# Single-residue edits to a nanobody against a Campylobacter glycosyltransferase

The target was a glycosyltransferase family 2 protein from Campylobacter, possibly a single domain of it.

Target sequence: MNDVKVSIIIPVYNVEKYLRECLDSCINQTLQDIEIIIVDDCGSDNSMDIAQEYAKNDNRIKIIKNSHNQGTFASRNNAVLAANGEYLVFLDSDDFLDLRACEIAYNATKNGYYDVVKFNAYNYENGNTTIFDKILENDSFEYL

Starting nanobody, numbered sequentially along the chain: EVQLVESGGGLVQAGGSLRLSCVASGILNEYSANAWYRQPPGNERDWVATIGPRGTYYADSVKGRFTVSRDNAKNTLYLQMNSLEPEDTATYYCWDGYRNIWGQGTLVTVSS

Predicted starting complex, target first:
Amino acid sequence: MNDVKVSIIIPVYNVEKYLRECLDSCINQTLQDIEIIIVDDCGSDNSMDIAQEYAKNDNRIKIIKNSHNQGTFASRNNAVLAANGEYLVFLDSDDFLDLRACEIAYNATKNGYYDVVKFNAYNYENGNTTIFDKILENDSFEYL
Amino acid sequence: EVQLVESGGGLVQAGGSLRLSCVASGILNEYSANAWYRQPPGNERDWVATIGPRGTYYADSVKGRFTVSRDNAKNTLYLQMNSLEPEDTATYYCWDGYRNIWGQGTLVTVSS
């Protein structure tokens, strides 16, 4: 049984300058039971060569490829459908996580904070509006 | 199936040093993360140190005293522990991020 606690979702489009730092922050997380979902949004730089290198060397990394450039909203939605984590963390590919971010976020759910997961608000108002509203109510975890 | 085997634990007096080894039966990948965790008696497993592709990271309680390293040719992860304190007493576990697997642990006891 896959006991994935947190899925980290990372849309990737032309971020070759930033992606290594971003992915290092994911593989070095102190929470071990994570999955890392990289969405290939059909860029033209070396971003996906870097992503493939990381995926080859860490079995927690999955790559999902869009058929054409679809932008961040669609990329996040596609990754949510594939995610197995109890909770989701949305990470921009030009940002990075604090080393304990997933550990802290997951432990917060044990205290009744159900909205540690960030979703694209515009895509989820029609289907998952409650997730967006609860994220706003729990601001202490949105700085991730 | 890849297995991790820790060794080098034992009894040491406060102020002493130990070097722990973790030998993998498969490849420890330099492009992956490896880590040490410890479980003090009666407590939960706690993070100690990580070696990733481009850096090493330490819990605040061990910074400056412990050093993590790996020898990829020998598929071995190391933890050099200096200036040991009784609070470092724990079972130490090796972790491999490539496969998300753990070793069986090695006991370190630091006497005052």
């Amino acid at each position: 049984m896959n006991d994935v606690k947190v899925s980290i979702i990372i849309p990737v489009y032309n971020v070759e300058k930033y992606l290594r730092e971003c992915l290092d922050s994911c593989i070095n997380q102190t929470l071990q039971d994570i999955e890392i979902i990289i969405v290939d949004d059909c860029g033209s730089d070396n971003s996906m060569d870097i992503a493939q290198e990381y995926a080859k060397n860490d079995n927690r990394i999955k790559i999902i490829k869009n058929s054409h450039n679809q932008g961040t909203f669609a990329s996040r939605n596609n990754a949510v459908l594939a995610a197995n984590g109890e909770y989701l963390v949305f990470l921009d590919s030009d940002d990075f996580l604090d080393l304990r971010a997933c550990e802290i976020a997951y432990n917060a759910t044990k205290n009744g904070y159900y909205d540690v997961v960030k979703f694209n608000a515009y895509n989820y108002e029609n289907g998952n509006t409650t997730i967006f509203d609860k994220i706003l109510e729990n601001d202490s975890f949105e700085y991730l | 199936e890849v297995q991790l085997v820790e060794s080098g634990g034992g009894l040491v007096q406060a102020g002493g040093s130990l070097r722990l080894s973790c030998v993998a039966s498969g490849i420890l990948n330099e492009y992956s993360a490896n880590a040490w965790y410890r479980q003090p008696p009666g407590n939960e497993r706690d993070w100690v140190a990580t070696i990733g592709p481009r850096g090493t990271y330490y819990a605040d309680s061990v910074k400056g005293r412990f050093t993590v390293s790996r020898d990829n040719a020998k598929n071995t992860l190391y933890l050099q522990m200096n200036s040991l304190e009784p609070e470092d007493t724990a079972t130490y576990y090796c972790w491999d991020g490539y496969r998300n697997i753990w070793g069986q642990g090695t006991l370190v006891t630091v006497s005052s």

All structures and binding outcomes below were computed, and none was measured.

## S32→I

Compared with the template (the best design so far, here the starting nanobody), the S32→I variant was expected to bind much more weakly. In CDR1, the binder's S32 had formed a hydrogen bond to the backbone of target N57. With isoleucine, no reliable pose was found. The loss of the hydroxyl and the added branched bulk could both have contributed.

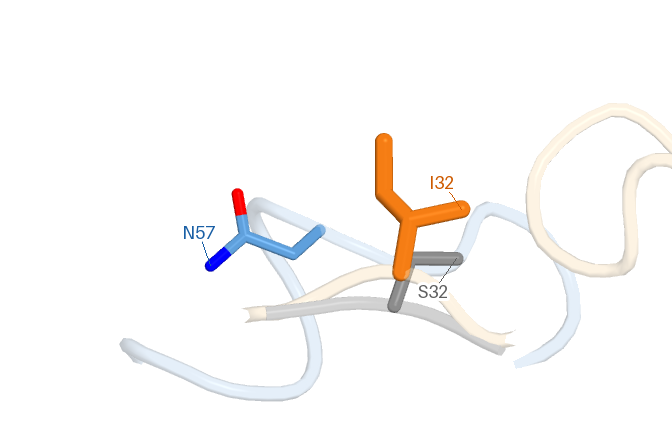
S32→I laid onto the template pose beside target N57, with the old side chain gray, the new one orange and target residues blue, as in all close-ups. Only one of the repeated predictions is pictured each time, with dashes for its possible hydrogen bonds; some don't hold up in repeat predictions, and the text doesn't count them.

## N29→T

Against the template, N29→T was predicted to make a far poorer binder. The binder's N29, also in CDR1, had rested against target N57 and hydrogen-bonded to it. The variant could not be placed with confidence. Threonine can also form hydrogen bonds, so its branching close to the backbone was a plausible cause.

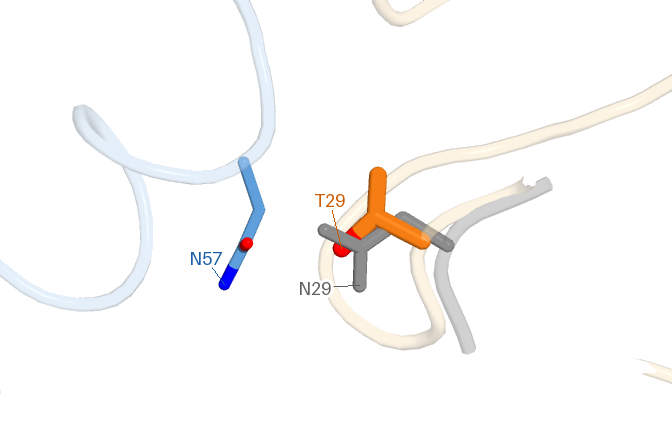
N29→T laid onto the template pose, with target N57.

## R54→S

The R54→S variant was modelled to associate with the target about as readily as the template. The binder's R54, in CDR2, had lain along target R20 and formed a salt bridge with target D24, whereas serine only grazed D24. The salt bridge therefore appeared dispensable in this design, perhaps because exposed charges are already well solvated by water. The template kept R54.

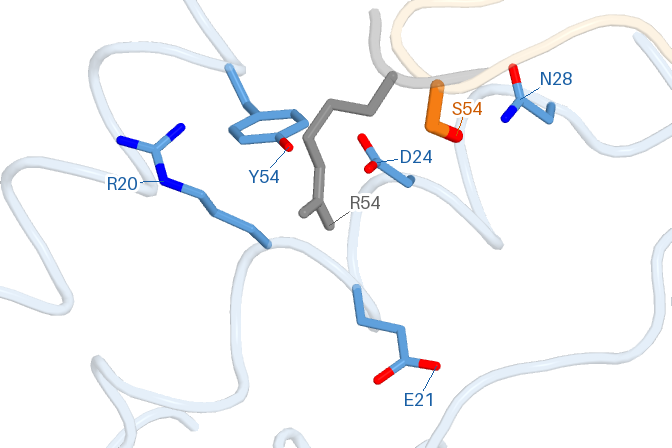
R54→S with target R20, E21, D24, N28 and Y54.

## G52→Q

For G52→Q, predicted binding became much worse. The binder's G52, in CDR2, had made only marginal contact with target N28, and the glutamine variant had no dependable pose. Glycine permits close approach and unusual backbone angles, either of which a full side chain may have prevented.

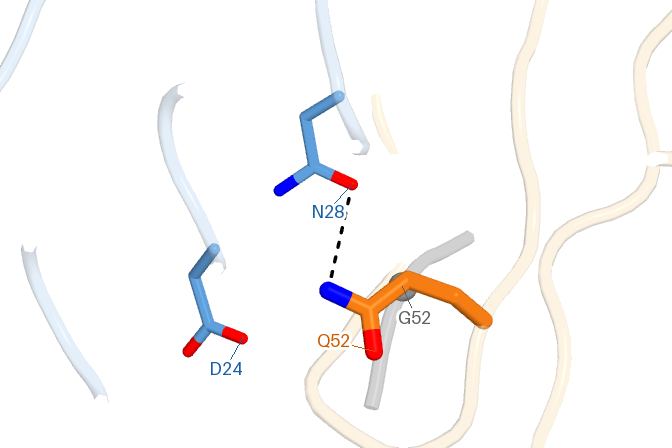
G52→Q with target D24 and N28.

## N29→S

The N29→S variant was expected to bind more tightly than the template. Serine in this CDR1 position kept the hydrogen bond to target N57 but gave up the packing that asparagine had provided. Elsewhere, the binder's Y98 lost one of its backbone hydrogen bonds to target N59.

These contacts did not explain the gain. Since threonine differs from serine by only a methyl group, the two results suggested that the site suited a small, unbranched polar residue. N29→S was carried forward as the new template.

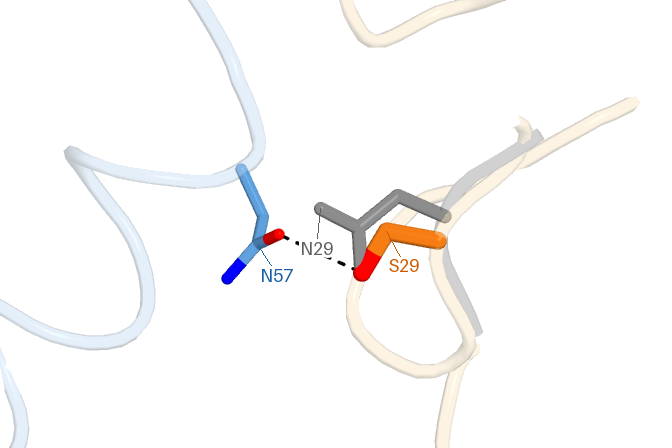
N29→S with target N57.

## G97→A

Against the new template, G97→A was predicted to give a much poorer binder. The binder's G97, in CDR3, had lightly brushed target D58 and R60. One added methyl group left the complex without a credible pose. The loop may have needed glycine's backbone freedom, or the absence of a side chain, to hold the neighbouring Y98 against the target.

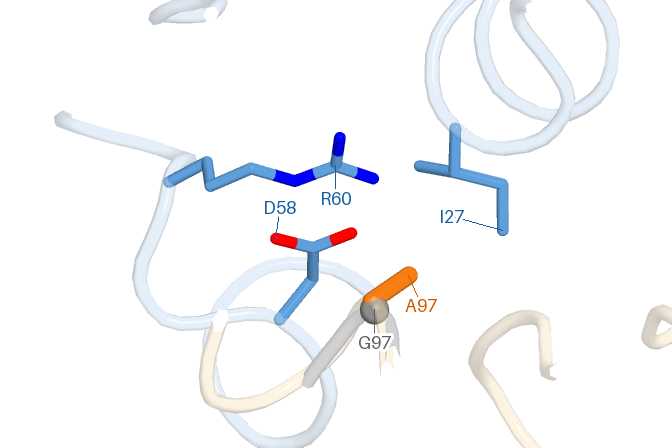
G97→A laid onto the template pose, with target I27, D58 and R60.

## W95→F

The W95→F variant was modelled to associate far less readily than the template. The binder's W95, in CDR3, had packed against target Q32 and R60, and no reliable pose was obtained with phenylalanine. Tryptophan offers a broad, electron-rich face to amide and guanidinium groups, and the smaller ring probably could not cover both target residues as well.

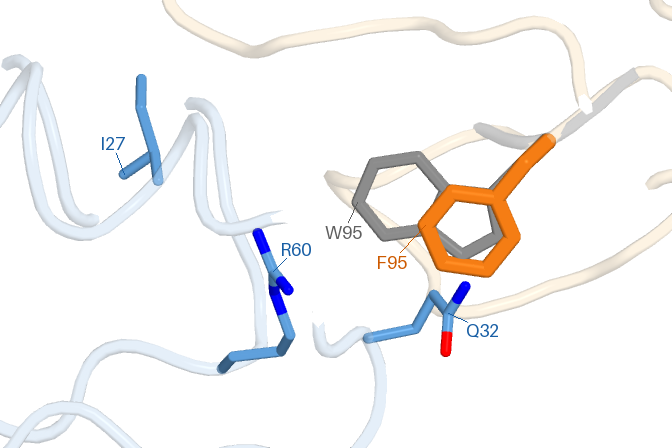
W95→F laid onto the template pose, with target I27, Q32 and R60.

## A33→K

With A33→K, predicted binding fell sharply. The binder's A33, in CDR1, had made a compact nonpolar contact with target I27. The lysine variant could not be confidently positioned, probably because a long, charged side chain was ill suited to a spot that a methyl group had filled.

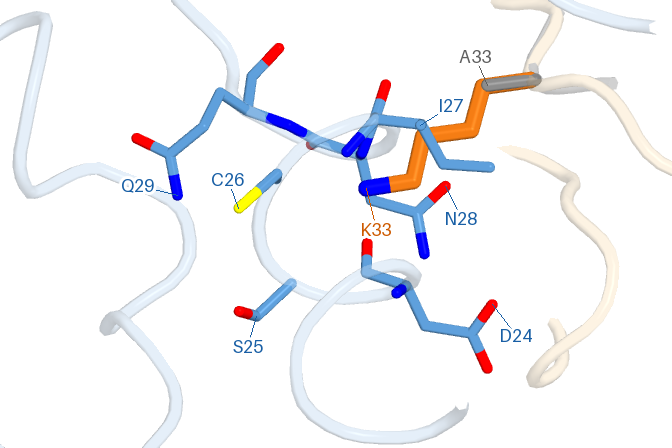
A33→K laid onto the template pose, with target I27 and its neighbours, including D24 and N28.

## A33→F

The A33→F variant was expected to bind much more weakly than the template. The binder shifted on the target, and phenylalanine lay against target N28 and L99 in place of alanine's contact with I27. The binder's S29 and Y31 lost their contacts with target N57, and its W47 no longer packed against target L99, which now met the binder's T50. The binder's E44 gained a salt bridge with target K5 but also came near the like charge of target D33.

Both a charged and a hydrophobic replacement had now fared badly, which pointed to size as the main constraint at binder position 33.

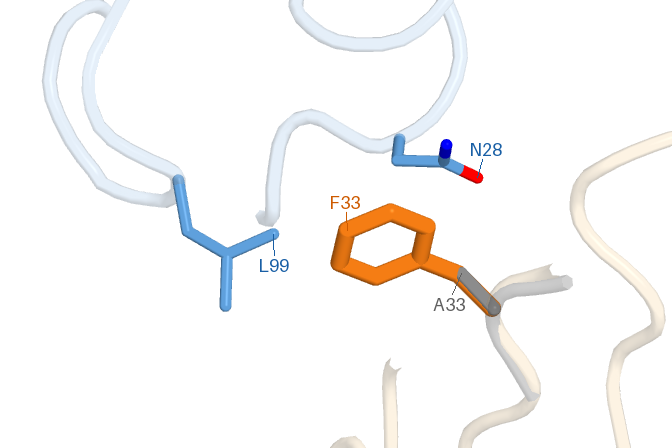
A33→F with the template binder laid onto the variant's pose, showing target N28 and L99.

## R54→K

Against the template, R54→K was predicted to leave a far poorer binder. In this template, the binder's R54 had hydrogen-bonded to the backbone of target R20, in addition to packing against that residue and pairing with target D24. Lysine retained only the salt bridge. The binder's A33 also lost its packing with target I27, and its T50 lost that with target N28.

A positive charge was evidently not enough. The loosening of nearby contacts may have mattered more than the lost R20 contacts, given that serine had been tolerated, although that edit was made before N29→S.

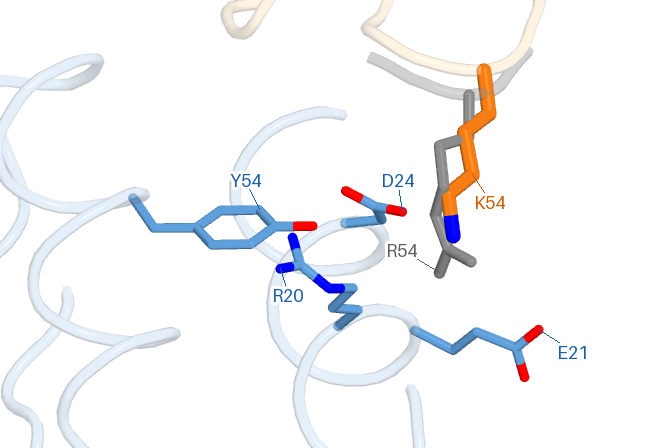
R54→K with target R20, E21, D24 and Y54.

## A59→I

The A59→I variant was modelled to associate much less readily than the template. The binder's A59, at the end of CDR2, had only just reached target R100, and isoleucine yielded no trustworthy pose. So slight a contact explained little, but the larger side chain may have crowded the target or the binder's own framework.

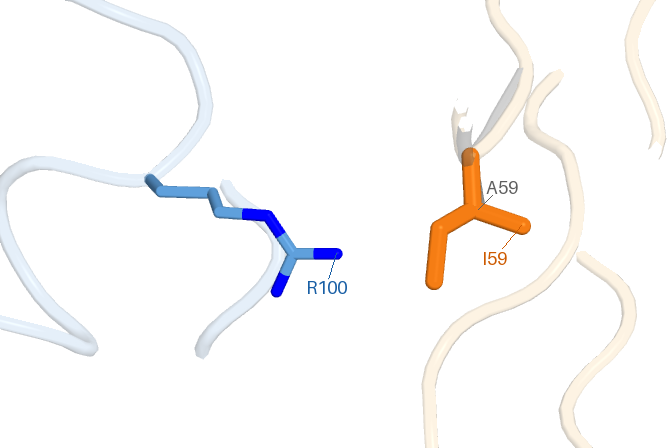
A59→I laid onto the template pose, with target R100.

## S32→Q

For S32→Q, predicted binding worsened greatly. In the current template, the binder's S32 made only faint contact with target N57. Glutamine could still have formed hydrogen bonds, yet no reliable pose emerged. Taken with the isoleucine result, this suggested that limited room mattered more than polarity at this CDR1 position.

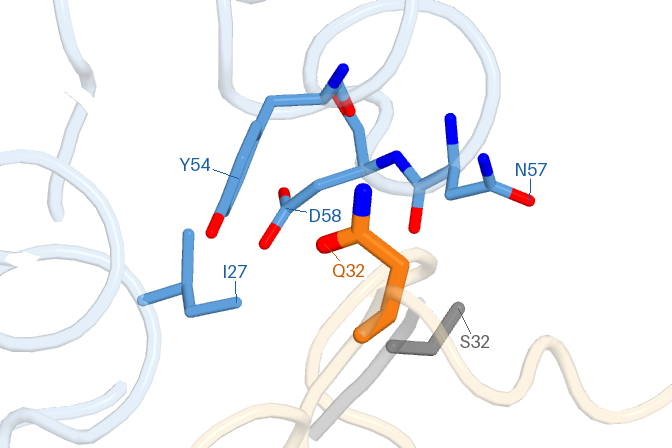
S32→Q laid onto the template pose, with target I27, Y54, N57 and D58.

## N100→Y

The N100→Y variant was expected to bind far more weakly than the template. The binder's N100, in CDR3, had packed against target Q32 and hydrogen-bonded to target D33. The tyrosine variant could not be placed with confidence. A short amide is a good donor to a nearby carboxylate, whereas tyrosine would probably have carried its hydroxyl too far and added bulk beside Q32.

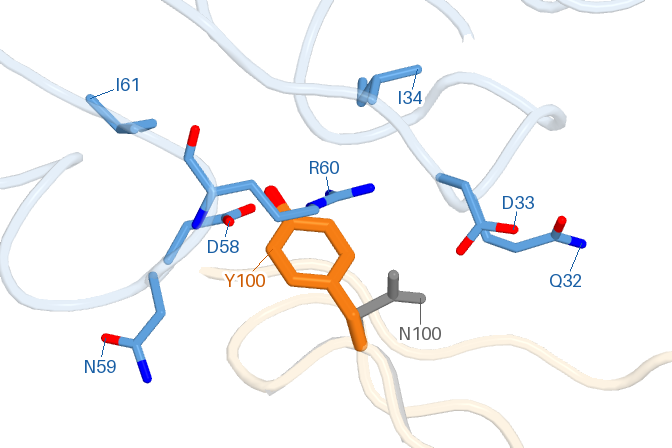
N100→Y laid onto the template pose, with target residues including Q32, D33 and R60.

## R54→L

Against the template, R54→L was predicted to produce a much poorer binder. Leucine could form neither arginine's salt bridge with target D24 nor its hydrogen bond to the backbone of target R20, and the variant lacked a dependable pose. Loss of charge was an unlikely sole cause, since serine had been tolerated and lysine had not. A branched hydrocarbon may have suited this charged patch poorly, but the contacts offered no single explanation for all three edits.

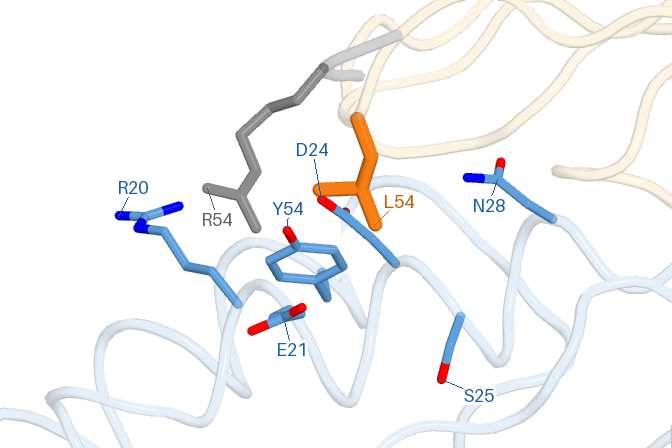
R54→L laid onto the template pose, with target residues including R20, E21 and D24.

## P53→L

The P53→L variant was modelled to associate far less readily than the template. The binder's P53, in CDR2, had rested on target I27. Leucine was also nonpolar but gave no credible pose. Proline's compact ring and its restraint on the backbone may both have helped shape the loop around this part of the target.

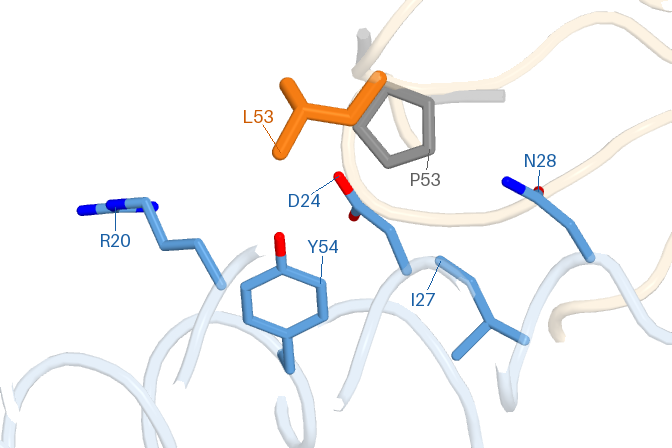
P53→L laid onto the template pose, with target R20, D24, I27, N28 and Y54.

## S32→H

With S32→H, predicted binding dropped steeply. An imidazole ring replaced the binder serine that had skimmed target N57, and the complex could not be modelled with confidence. Aliphatic, amide and aromatic replacements had all behaved alike, strengthening the inference that this position had little room beyond serine.

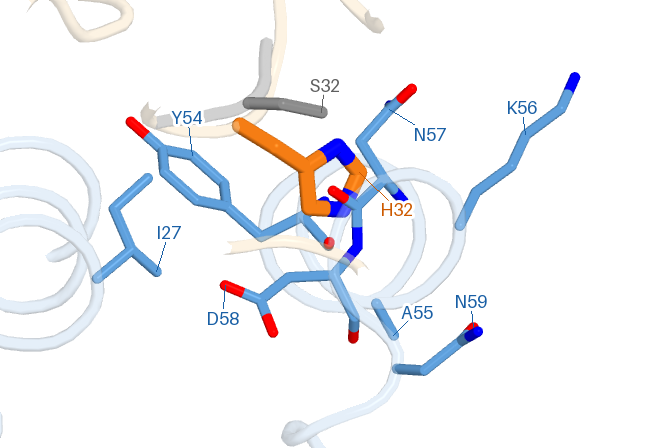
S32→H laid onto the template pose, with target I27 and the stretch from Y54 to N59.

## Y57→K

The Y57→K variant was expected to bind much more weakly than the template. The binder's Y57, in CDR2, had packed against target N28 and L99, and no reliable pose was found with lysine. A flat ring can lie against both an amide and a hydrocarbon side chain. Lysine probably supplied less of that surface while bringing a charge near the leucine.

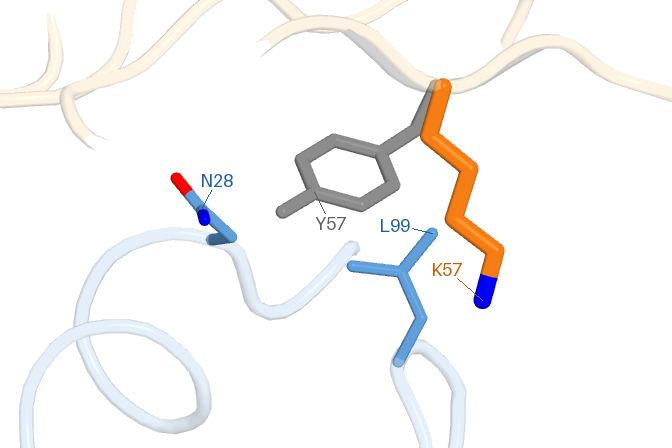
Y57→K laid onto the template pose, with target N28 and L99.

## Y98→F

Against the template, Y98→F was predicted to make a better binder. The binder's Y98, in CDR3, had packed against target N57, D58 and N59 and shared a backbone-to-backbone hydrogen bond with N59. Phenylalanine kept all of these contacts and restored the further backbone hydrogen bond to N59 that had been lost with N29→S.

The tyrosine hydroxyl had formed no hydrogen bond with the target, and removing it may have let the ring and backbone settle more closely. Y98→F was carried forward.

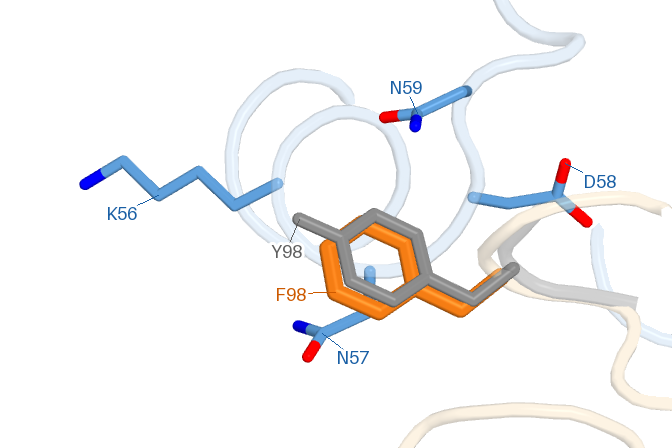
Y98→F with target K56, N57, D58 and N59.

## Final design and preferences of the target

The best design overall was N29→S + Y98→F. It was predicted to bind far better than the starting nanobody, and its interface was modelled with confidence.

Final sequence: EVQLVESGGGLVQAGGSLRLSCVASGILSEYSANAWYRQPPGNERDWVATIGPRGTYYADSVKGRFTVSRDNAKNTLYLQMNSLEPEDTATYYCWDGFRNIWGQGTLVTVSS

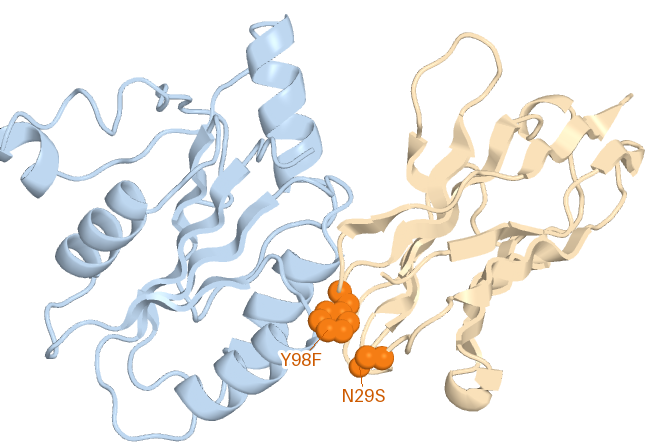
The final complex, with the target pale blue, the binder pale orange and the side chains of binder S29 and F98 as orange spheres.

The predictions favored an interface built from aromatic faces and small residues. At target N57 to N59, they favored phenylalanine at binder position 98, with its backbone hydrogen-bonded to N59, and serines at binder positions 29 and 32, both hydrogen-bonded to N57 in the final model. At target Q32, D33 and R60, they favored the broad ring of binder W95 and the short amide of binder N100. Target I27, N28 and L99 were best met by the compact binder residues A33 and P53 and the ring of binder Y57.

The binder's Y31 and T50 and its framework residues Y37, W47 and W102 also contacted the target, but none was varied. The same was true of binder D46, which lay near the like charge of target E103. At binder position 54, the predictions supported arginine opposite target R20 and D24, tolerated serine in the starting design, and disfavored lysine and leucine.

The predictions argued most consistently against added bulk at binder S32, A33, G52, A59 and G97, even where the original residue hardly touched the target. They also disfavored threonine at binder position 29 and the tested replacements of binder P53, Y57, W95 and N100. Both edits that improved predicted binding made a side chain slightly smaller while preserving its main interaction with the target.